# Mutating a minibinder against a lipoyl-binding domain

The starting design is a 69-residue minibinder that rests a helix and a short strand against its target, a lipoyl-binding domain-containing protein from Actinomycetota. All structures and outcomes here are computed predictions, plausible but not confirmed by measurement.

Target sequence: MLTKIKMPRVGENVNSVFIIEIKAEIGQQINAGDILLSVETDKATIDVESPVSGKILEFLVKINDEIAPGDSYATIETA

Starting binder: SNGNYENFSFDQLVRAISRLFKDVVREDGARTEEQARAALARRMASARDQGLLDRAMDEVFPQIEILNQ

Predicted starting complex, target first:
Amino acid sequence: MLTKIKMPRVGENVNSVFIIEIKAEIGQQINAGDILLSVETDKATIDVESPVSGKILEFLVKINDEIAPGDSYATIETA
Amino acid sequence: SNGNYENFSFDQLVRAISRLFKDVVREDGARTEEQARAALARRMASARDQGLLDRAMDEVFPQIEILNQ
Repeated sequence: MLTKIKMPRVGENVNSVFIIEIKAEIGQQINAGDILLSVETDKATIDVESPVSGKILEFLVKINDEIAPGDSYATIETA
Repeated sequence: SNGNYENFSFDQLVRAISRLFKDVVREDGARTEEQARAALARRMASARDQGLLDRAMDEVFPQIEILNQ
């Protein structure tokens, strides 16, 4: 089953984030809670965890992209 | 507590939902968000605070979009 993983809300009044590091690879098996990205906000650098376990099929973002909470950033094959 | 989830905090429930998601897809055959929520509710029925469980599900499911059925 294919799932898209979306950027969570990372703080009150944070409307965009910048991708500073991609910490996992295409084809990598990840567990729920594993860190997939680091992002920068106007307030902090934040690690973004996977909400589910599965295999990474695609990253939809690259370093220095600006995206918003609710935007998709990866496709994962679940089970 | 007598259940697996009876006294779980909000954060513990969120983590449990995230870890169980693959199992409800693979073992319980969930293919939609509604089916996944129902399967999780059954597996986590021992949670004493069902309102807290619902809030924990509302933390996780906005981060995922199921593409195939």

Along the binder's strand and its flanks, Gln63, Glu65 and Leu67 form backbone hydrogen bonds with target Lys6, Lys4 and Leu2, respectively. Between them, Ile64 lies against target Pro51 and Val52, and Ile66 against target Met1.

On the binder's first helix, Ser18 hydrogen-bonds to the backbone of target Pro51, while Phe21 and Val25 cover a patch around target Met1. Salt bridges join binder Arg15 to target Glu49 and binder Glu65 to target Lys6. This design begins as the current lead.

## Trial 1: L67I+N68D

The bottom line on L67I+N68D is that predicted binding is about the same. Binder Ile67 keeps the backbone bond to target Leu2, as a side-chain swap can, but loses contact with target Thr3. Binder Asp68 gives up the asparagine's contact with target Leu2. Neither mutation is kept.

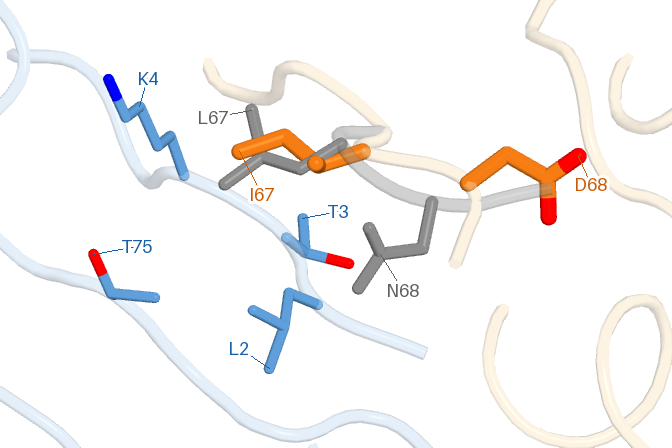
L67I+N68D beside target Leu2, Thr3 and Lys4, with old side chains gray, new ones orange and target residues blue. The close-ups each come from a single predicted structure, whose polar contacts are dashed; the text counts only contacts that most of the models share.

## Trial 2: L40M

The binder with L40M is expected to bind more avidly than the current lead. Position 40, in the binder's second helix, makes no lasting target contact with either side chain. Elsewhere, binder Ser18 gains packing against target Pro51, so the flexible methionine may act indirectly, through how the helices settle. L40M is carried forward.

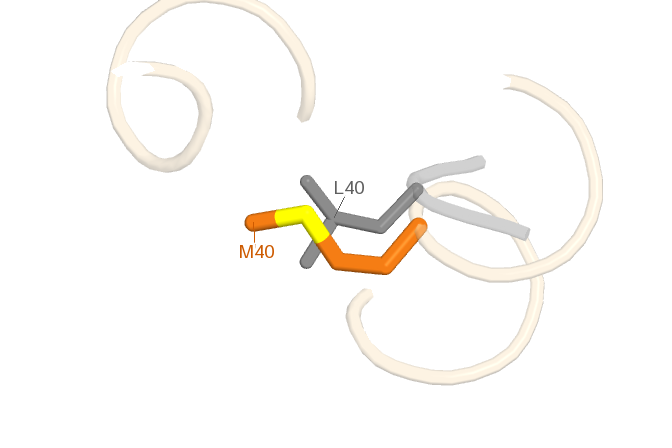
L40M, with no target residue near enough to draw.

## Trial 3: S18V

The modelled interaction of the S18V variant loses much of its strength against the current lead. Binder Ser18 hydrogen-bonds to the backbone of target Pro51, whereas the variant cannot be placed reliably on the target. Valine has no hydroxyl and adds branched bulk, which probably suits this close polar contact poorly. Ser18 stays.

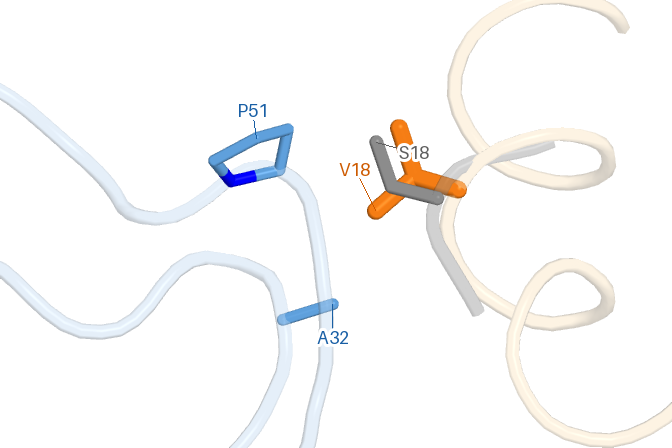
S18V beside target Ala32 and Pro51.

## Trial 4: R19M+F21I

In summary, R19M+F21I is a large predicted setback. In the current lead, Arg19 only grazes target Ala32, while Phe21 spreads over target Met1, Thr3, Val52 and Thr78. The variant has no dependable binding mode and is dropped. Isoleucine may be too small to replace the ring, though the pairing leaves the cause open.

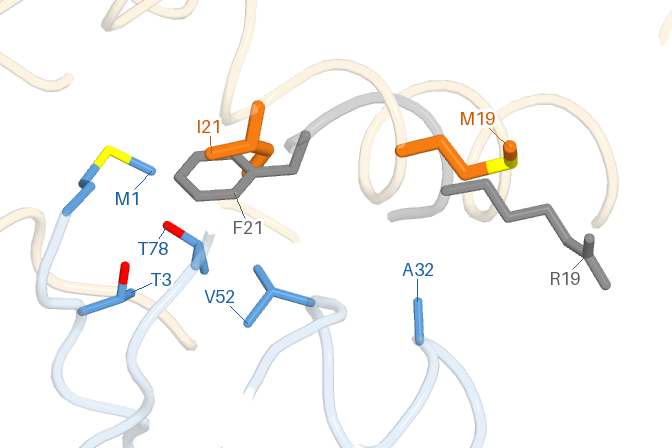
R19M+F21I with target Met1, Thr3, Ala32, Val52 and Thr78.

## Trial 5: A30M

When A30M is introduced into the current lead, predicted binding is greatly weakened. Ala30 sits in a binder loop just within reach of target Met1, and with methionine no clear complex emerges. A longer side chain might crowd this edge or disturb the loop. Alanine is retained.

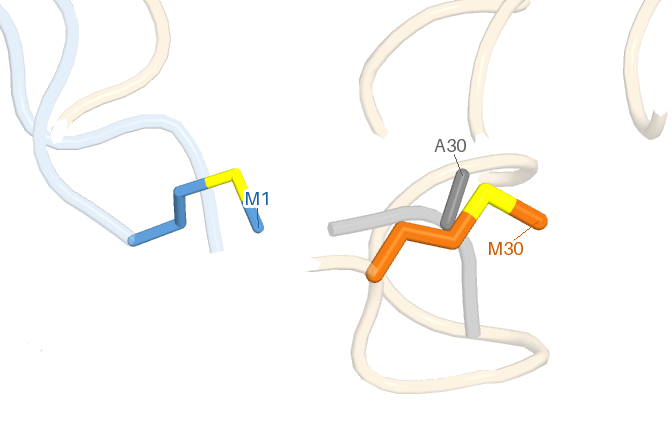
A30M near target Met1.

## Trial 6: R31E

Our model estimates that R31E sharply diminishes binding. Binder Arg31, in the same loop, only brushes target Met1, yet the glutamate variant has no trustworthy placement. So slight a contact does not explain the loss, although reversing the charge could unsettle the loop. The mutation is discarded.

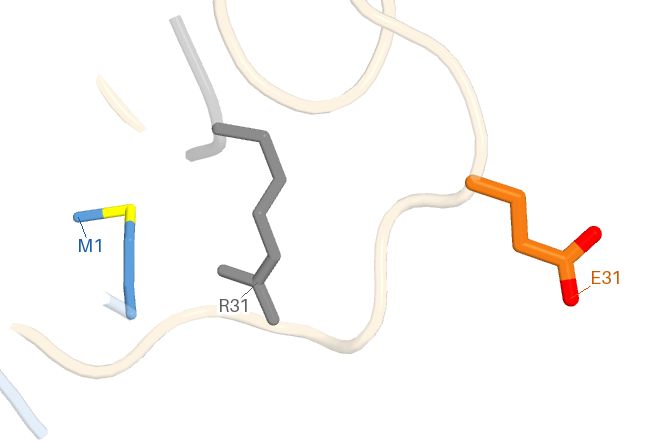
R31E near target Met1, with the variant laid onto the earlier design's pose.

## Trial 7: Q63G+L67I

For Q63G+L67I, the bottom line is far poorer predicted binding. Binder Gln63, ending the third helix, bonds to the backbone of target Lys6 and lies against target Pro8 and Pro51. Binder Leu67 holds the other end of the pairing at target Leu2.

The variant finds no convincing fit and is dropped. Since L67I is tolerated alongside N68D, suspicion falls on glycine, which removes a side chain and loosens the backbone, but it is not tested alone.

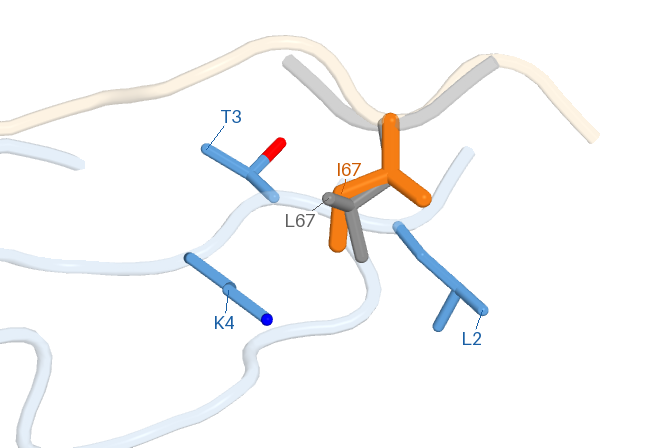
The L67I mutation beside target Leu2, Thr3 and Lys4.

## Trial 8: P62S

With P62S, the binder is predicted to bind more avidly than the current lead. Both proline and serine, in the binder's third helix, merely skim target Lys6. Binder Val25 gains contact with target Thr78, while binder Ser18, Phe21 and Glu65 lose packing against target Pro51, Thr3 and Lys6, respectively.

These shifts do not readily explain the gain. Removing proline's ring may let the backbone relax ahead of the strand. P62S joins L40M.

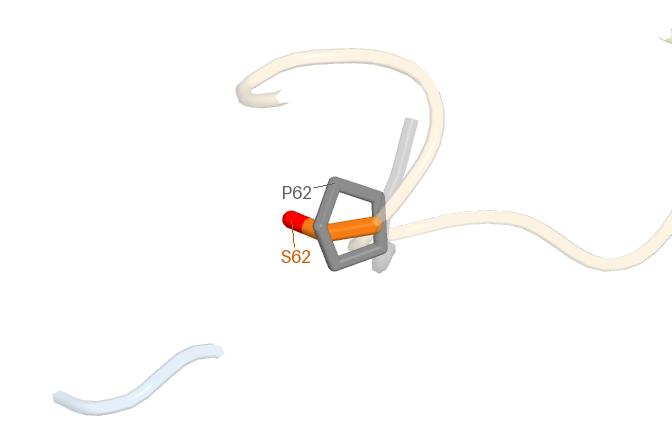
P62S, with no target residue close enough to show.

## Trial 9: S62V

The computed interaction of the S62V variant is much weaker than that of the current lead. Valine still skims target Lys6, binder Glu65 gains a salt bridge to that lysine, and binder Leu67 gains contact with target Thr3. Added contacts thus need not mean a better design. Perhaps valine's branching, like proline's ring, restricts this helix end unfavorably. Ser62 stays.

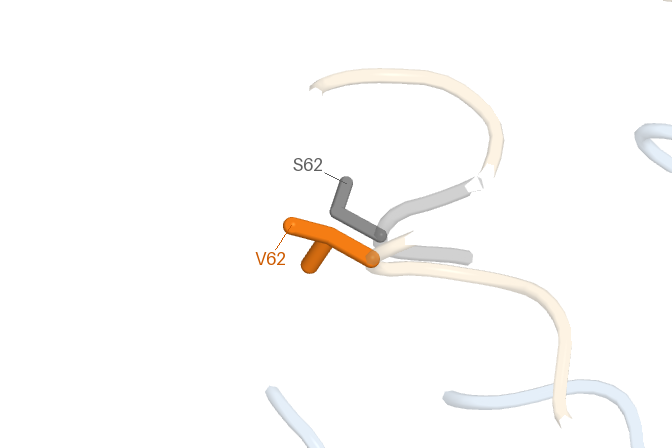
S62V, with no target residue within drawing range.

## Trial 10: R31I+V60I

R31I+V60I amounts to a major predicted setback. Binder Arg31 lightly touches target Met1, and Val60, in the binder's third helix, lightly touches target Pro51 and Val52. The variant's position on the target is uncertain. Either an altered loop or extra bulk on the helix could be responsible, and neither mutation is kept.

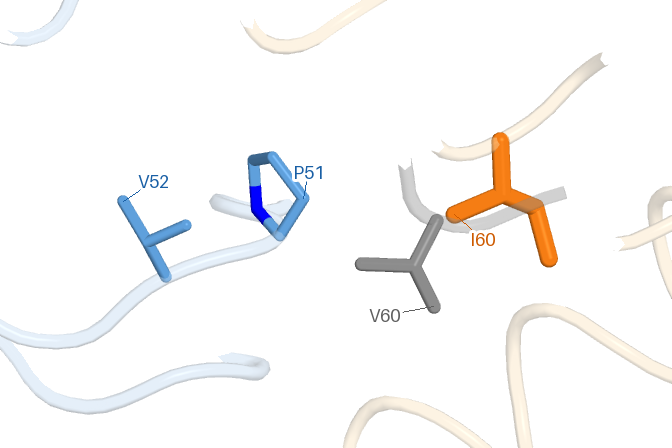
The V60I mutation near target Pro51 and Val52.

## Trial 11: R31V+I66W

When R31V+I66W enters the current lead, modelled binding is severely weakened. Binder Ile66 rests on target Met1, which binder Arg31 just reaches, and the variant yields no reliable complex. Tryptophan may overfill the space beside the strand, but every replacement of Arg31 so far also accompanies a large loss. The pair is rejected.

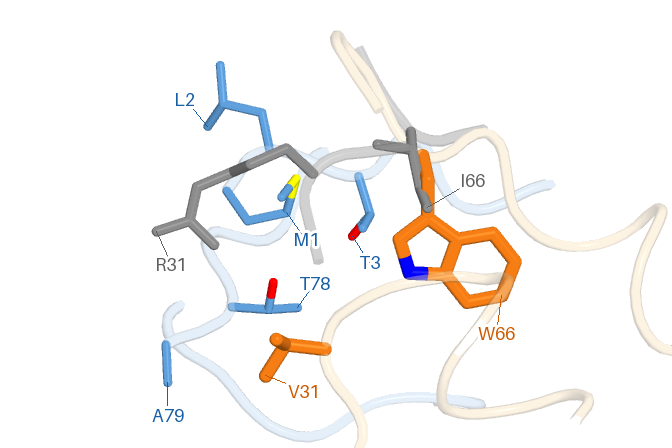
R31V+I66W with target Met1, Leu2, Thr3, Thr78 and Ala79.

## Trial 12: L67P+Q69M

Our model estimates that L67P+Q69M greatly reduces binding. Binder Leu67 bonds to the backbone of target Leu2, which the binder's terminal Gln69 hardly contacts. The variant has no well-defined bound arrangement and is set aside. Proline lacks an amide hydrogen and could break the pairing, though its effect is not isolated.

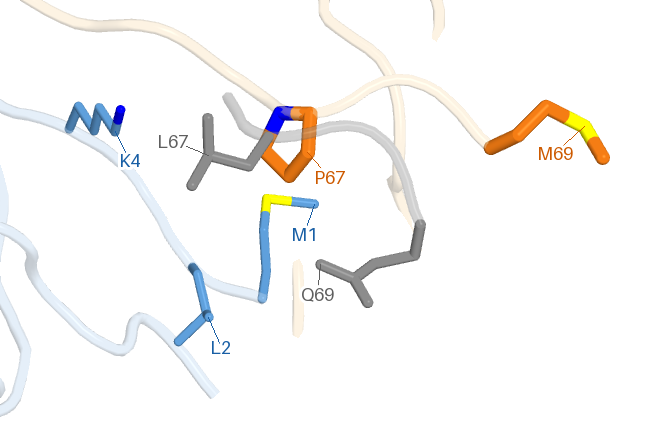
L67P+Q69M beside target Met1, Leu2 and Lys4.

## Trial 13: I64Y

The bottom line on I64Y is much poorer predicted binding. From the binder's strand, Ile64 nestles among target Thr3, Pro51 and Val52. With tyrosine, the binder cannot be docked with confidence. The site probably fits a compact aliphatic group better than a long ring with a polar tip. Ile64 remains.

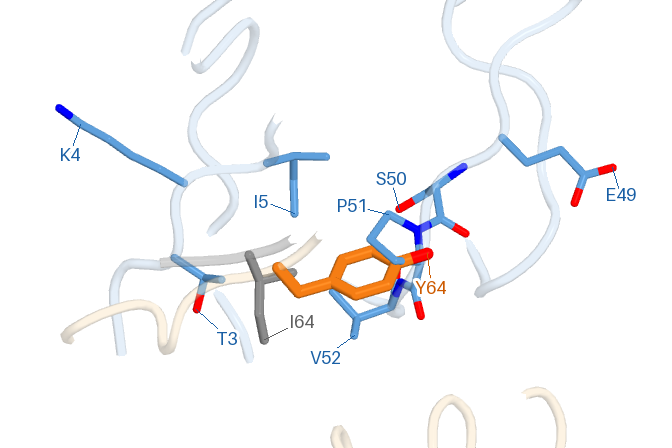
I64Y near target Thr3, Ile5, Pro51 and Val52, with the variant overlaid on the earlier design's pose.

## Trial 14: Q63D

The binder with Q63D is expected to bind far less avidly than the current lead. Binder Asp63 keeps the backbone bond to target Lys6 and the contact with target Pro51, but no longer covers target Pro8. Together with the glycine variant, this suggests that glutamine's reach matters, and the new charge may add a penalty. Gln63 is retained.

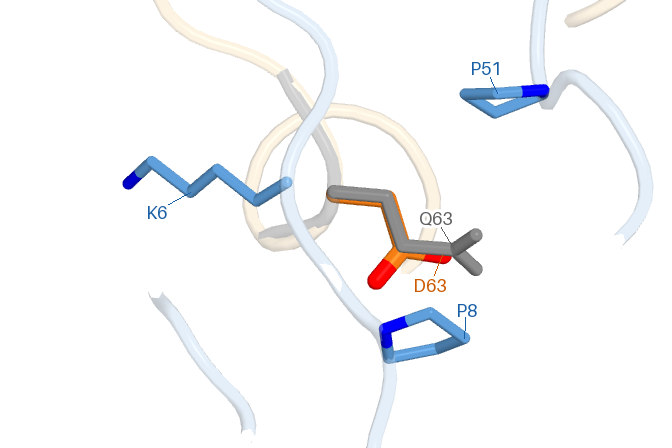
Q63D with target Lys6, Pro8 and Pro51.

## Trial 15: K22A+S46N

The predicted interaction of the K22A+S46N variant gains strength over the current lead. On the binder's first helix, Lys22 leans on target Ser53, whereas Ala22 only grazes target Ser53, Thr78 and Ala79. Binder loop position 46 has no persistent target contact before or after.

Alanine favors helices and may spare the cost of confining a flexible lysine, but neither mutation can be credited alone. Both are carried forward.

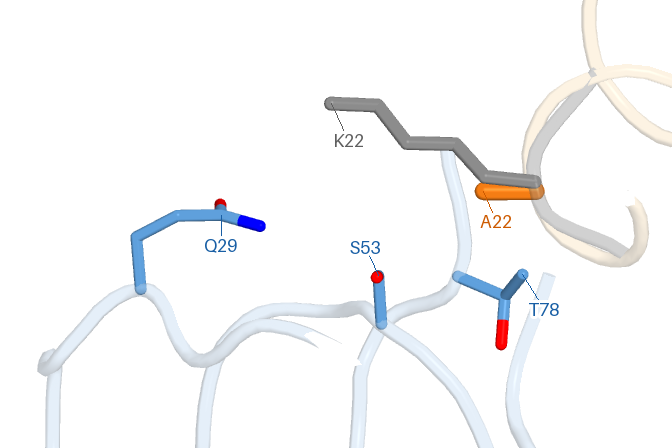
The K22A mutation near target Gln29, Ser53 and Thr78.

## Trial 16: S18V+F21V

In sum, S18V+F21V is a severe predicted setback. The binder loses both the serine that bonds to target Pro51 and the ring that covers target Met1, Val52 and Thr78, and no credible placement remains. S18V is already damaging alone in an earlier lead, so the share due to F21V is unknown. Both are discarded.

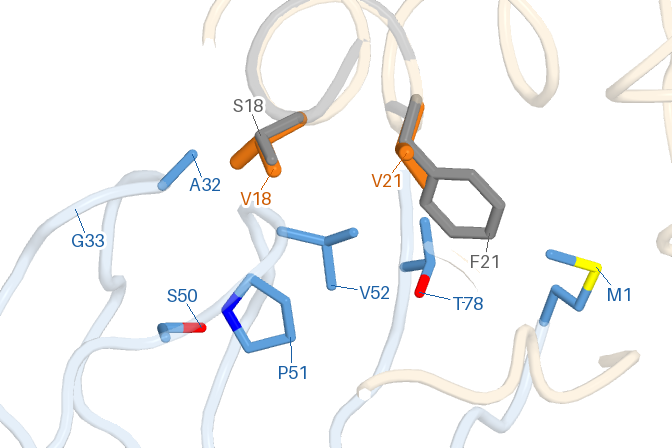
S18V+F21V near target Met1, Pro51, Val52 and Thr78, with the variant superimposed on the earlier design's pose.

## Trial 17: I64D+L67E

When I64D+L67E is introduced, computed binding falls far below that of the current lead. Binder Ile64 contacts target Thr3, Pro51 and Val52, and binder Leu67 lies along target Leu2 and Lys4. The variant has no clear binding mode and is not kept. Burying a carboxylate in place of a hydrophobic group is probably costly, though the two effects cannot be separated.

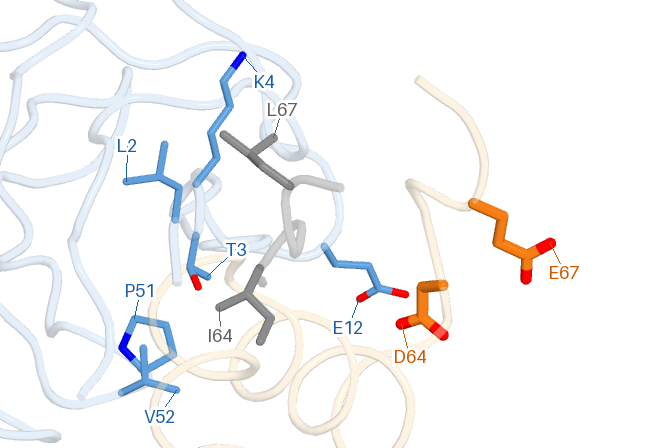
I64D+L67E near target Leu2, Lys4, Pro51 and Val52, with the variant laid onto the earlier design's pose.

## The resulting design

The best design carries K22A+L40M+S46N+P62S and is predicted to bind far better than the start.

Its sequence: SNGNYENFSFDQLVRAISRLFADVVREDGARTEEQARAAMARRMANARDQGLLDRAMDEVFSQIEILNQ

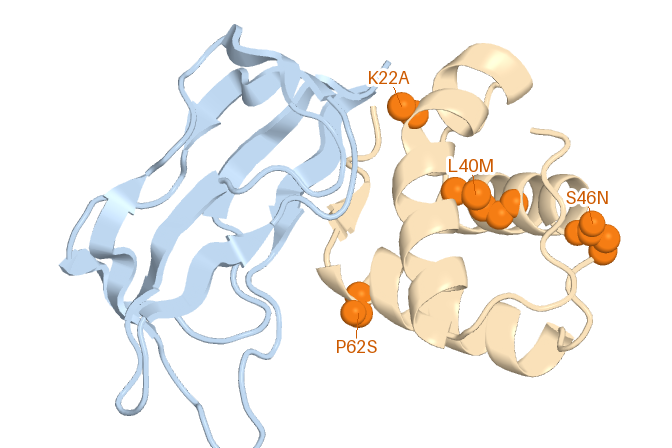
The whole final complex, with the target pale blue, the binder pale orange and side chains that differ from the start as orange spheres.

## What this target wants from a binder

The predictions favor a backbone that pairs with target Lys6, Lys4 and Leu2 through binder positions 63, 65 and 67. Along it, they favor glutamine at 63 to reach target Pro8, a compact hydrophobic residue at 64 against target Pro51 and Val52, and probably aliphatic residues at 66 and 67. On the binder's first helix, they favor a small hydrogen-bond donor at 18, with Phe21 and Val25 covering the patch around target Met1 and Thr78.

The predicted gains come from outside these main contacts: methionine at binder position 40, serine at 62, and Ala22 together with Asn46. Single mutations argue against valine at 18 or 62, methionine at 30, glutamate at 31, aspartate at 63 and tyrosine at 64. Paired mutations warn, less directly, against shrinking binder Phe21, enlarging Val60 or Ile66, placing proline at 67, or putting acidic side chains at 64 and 67.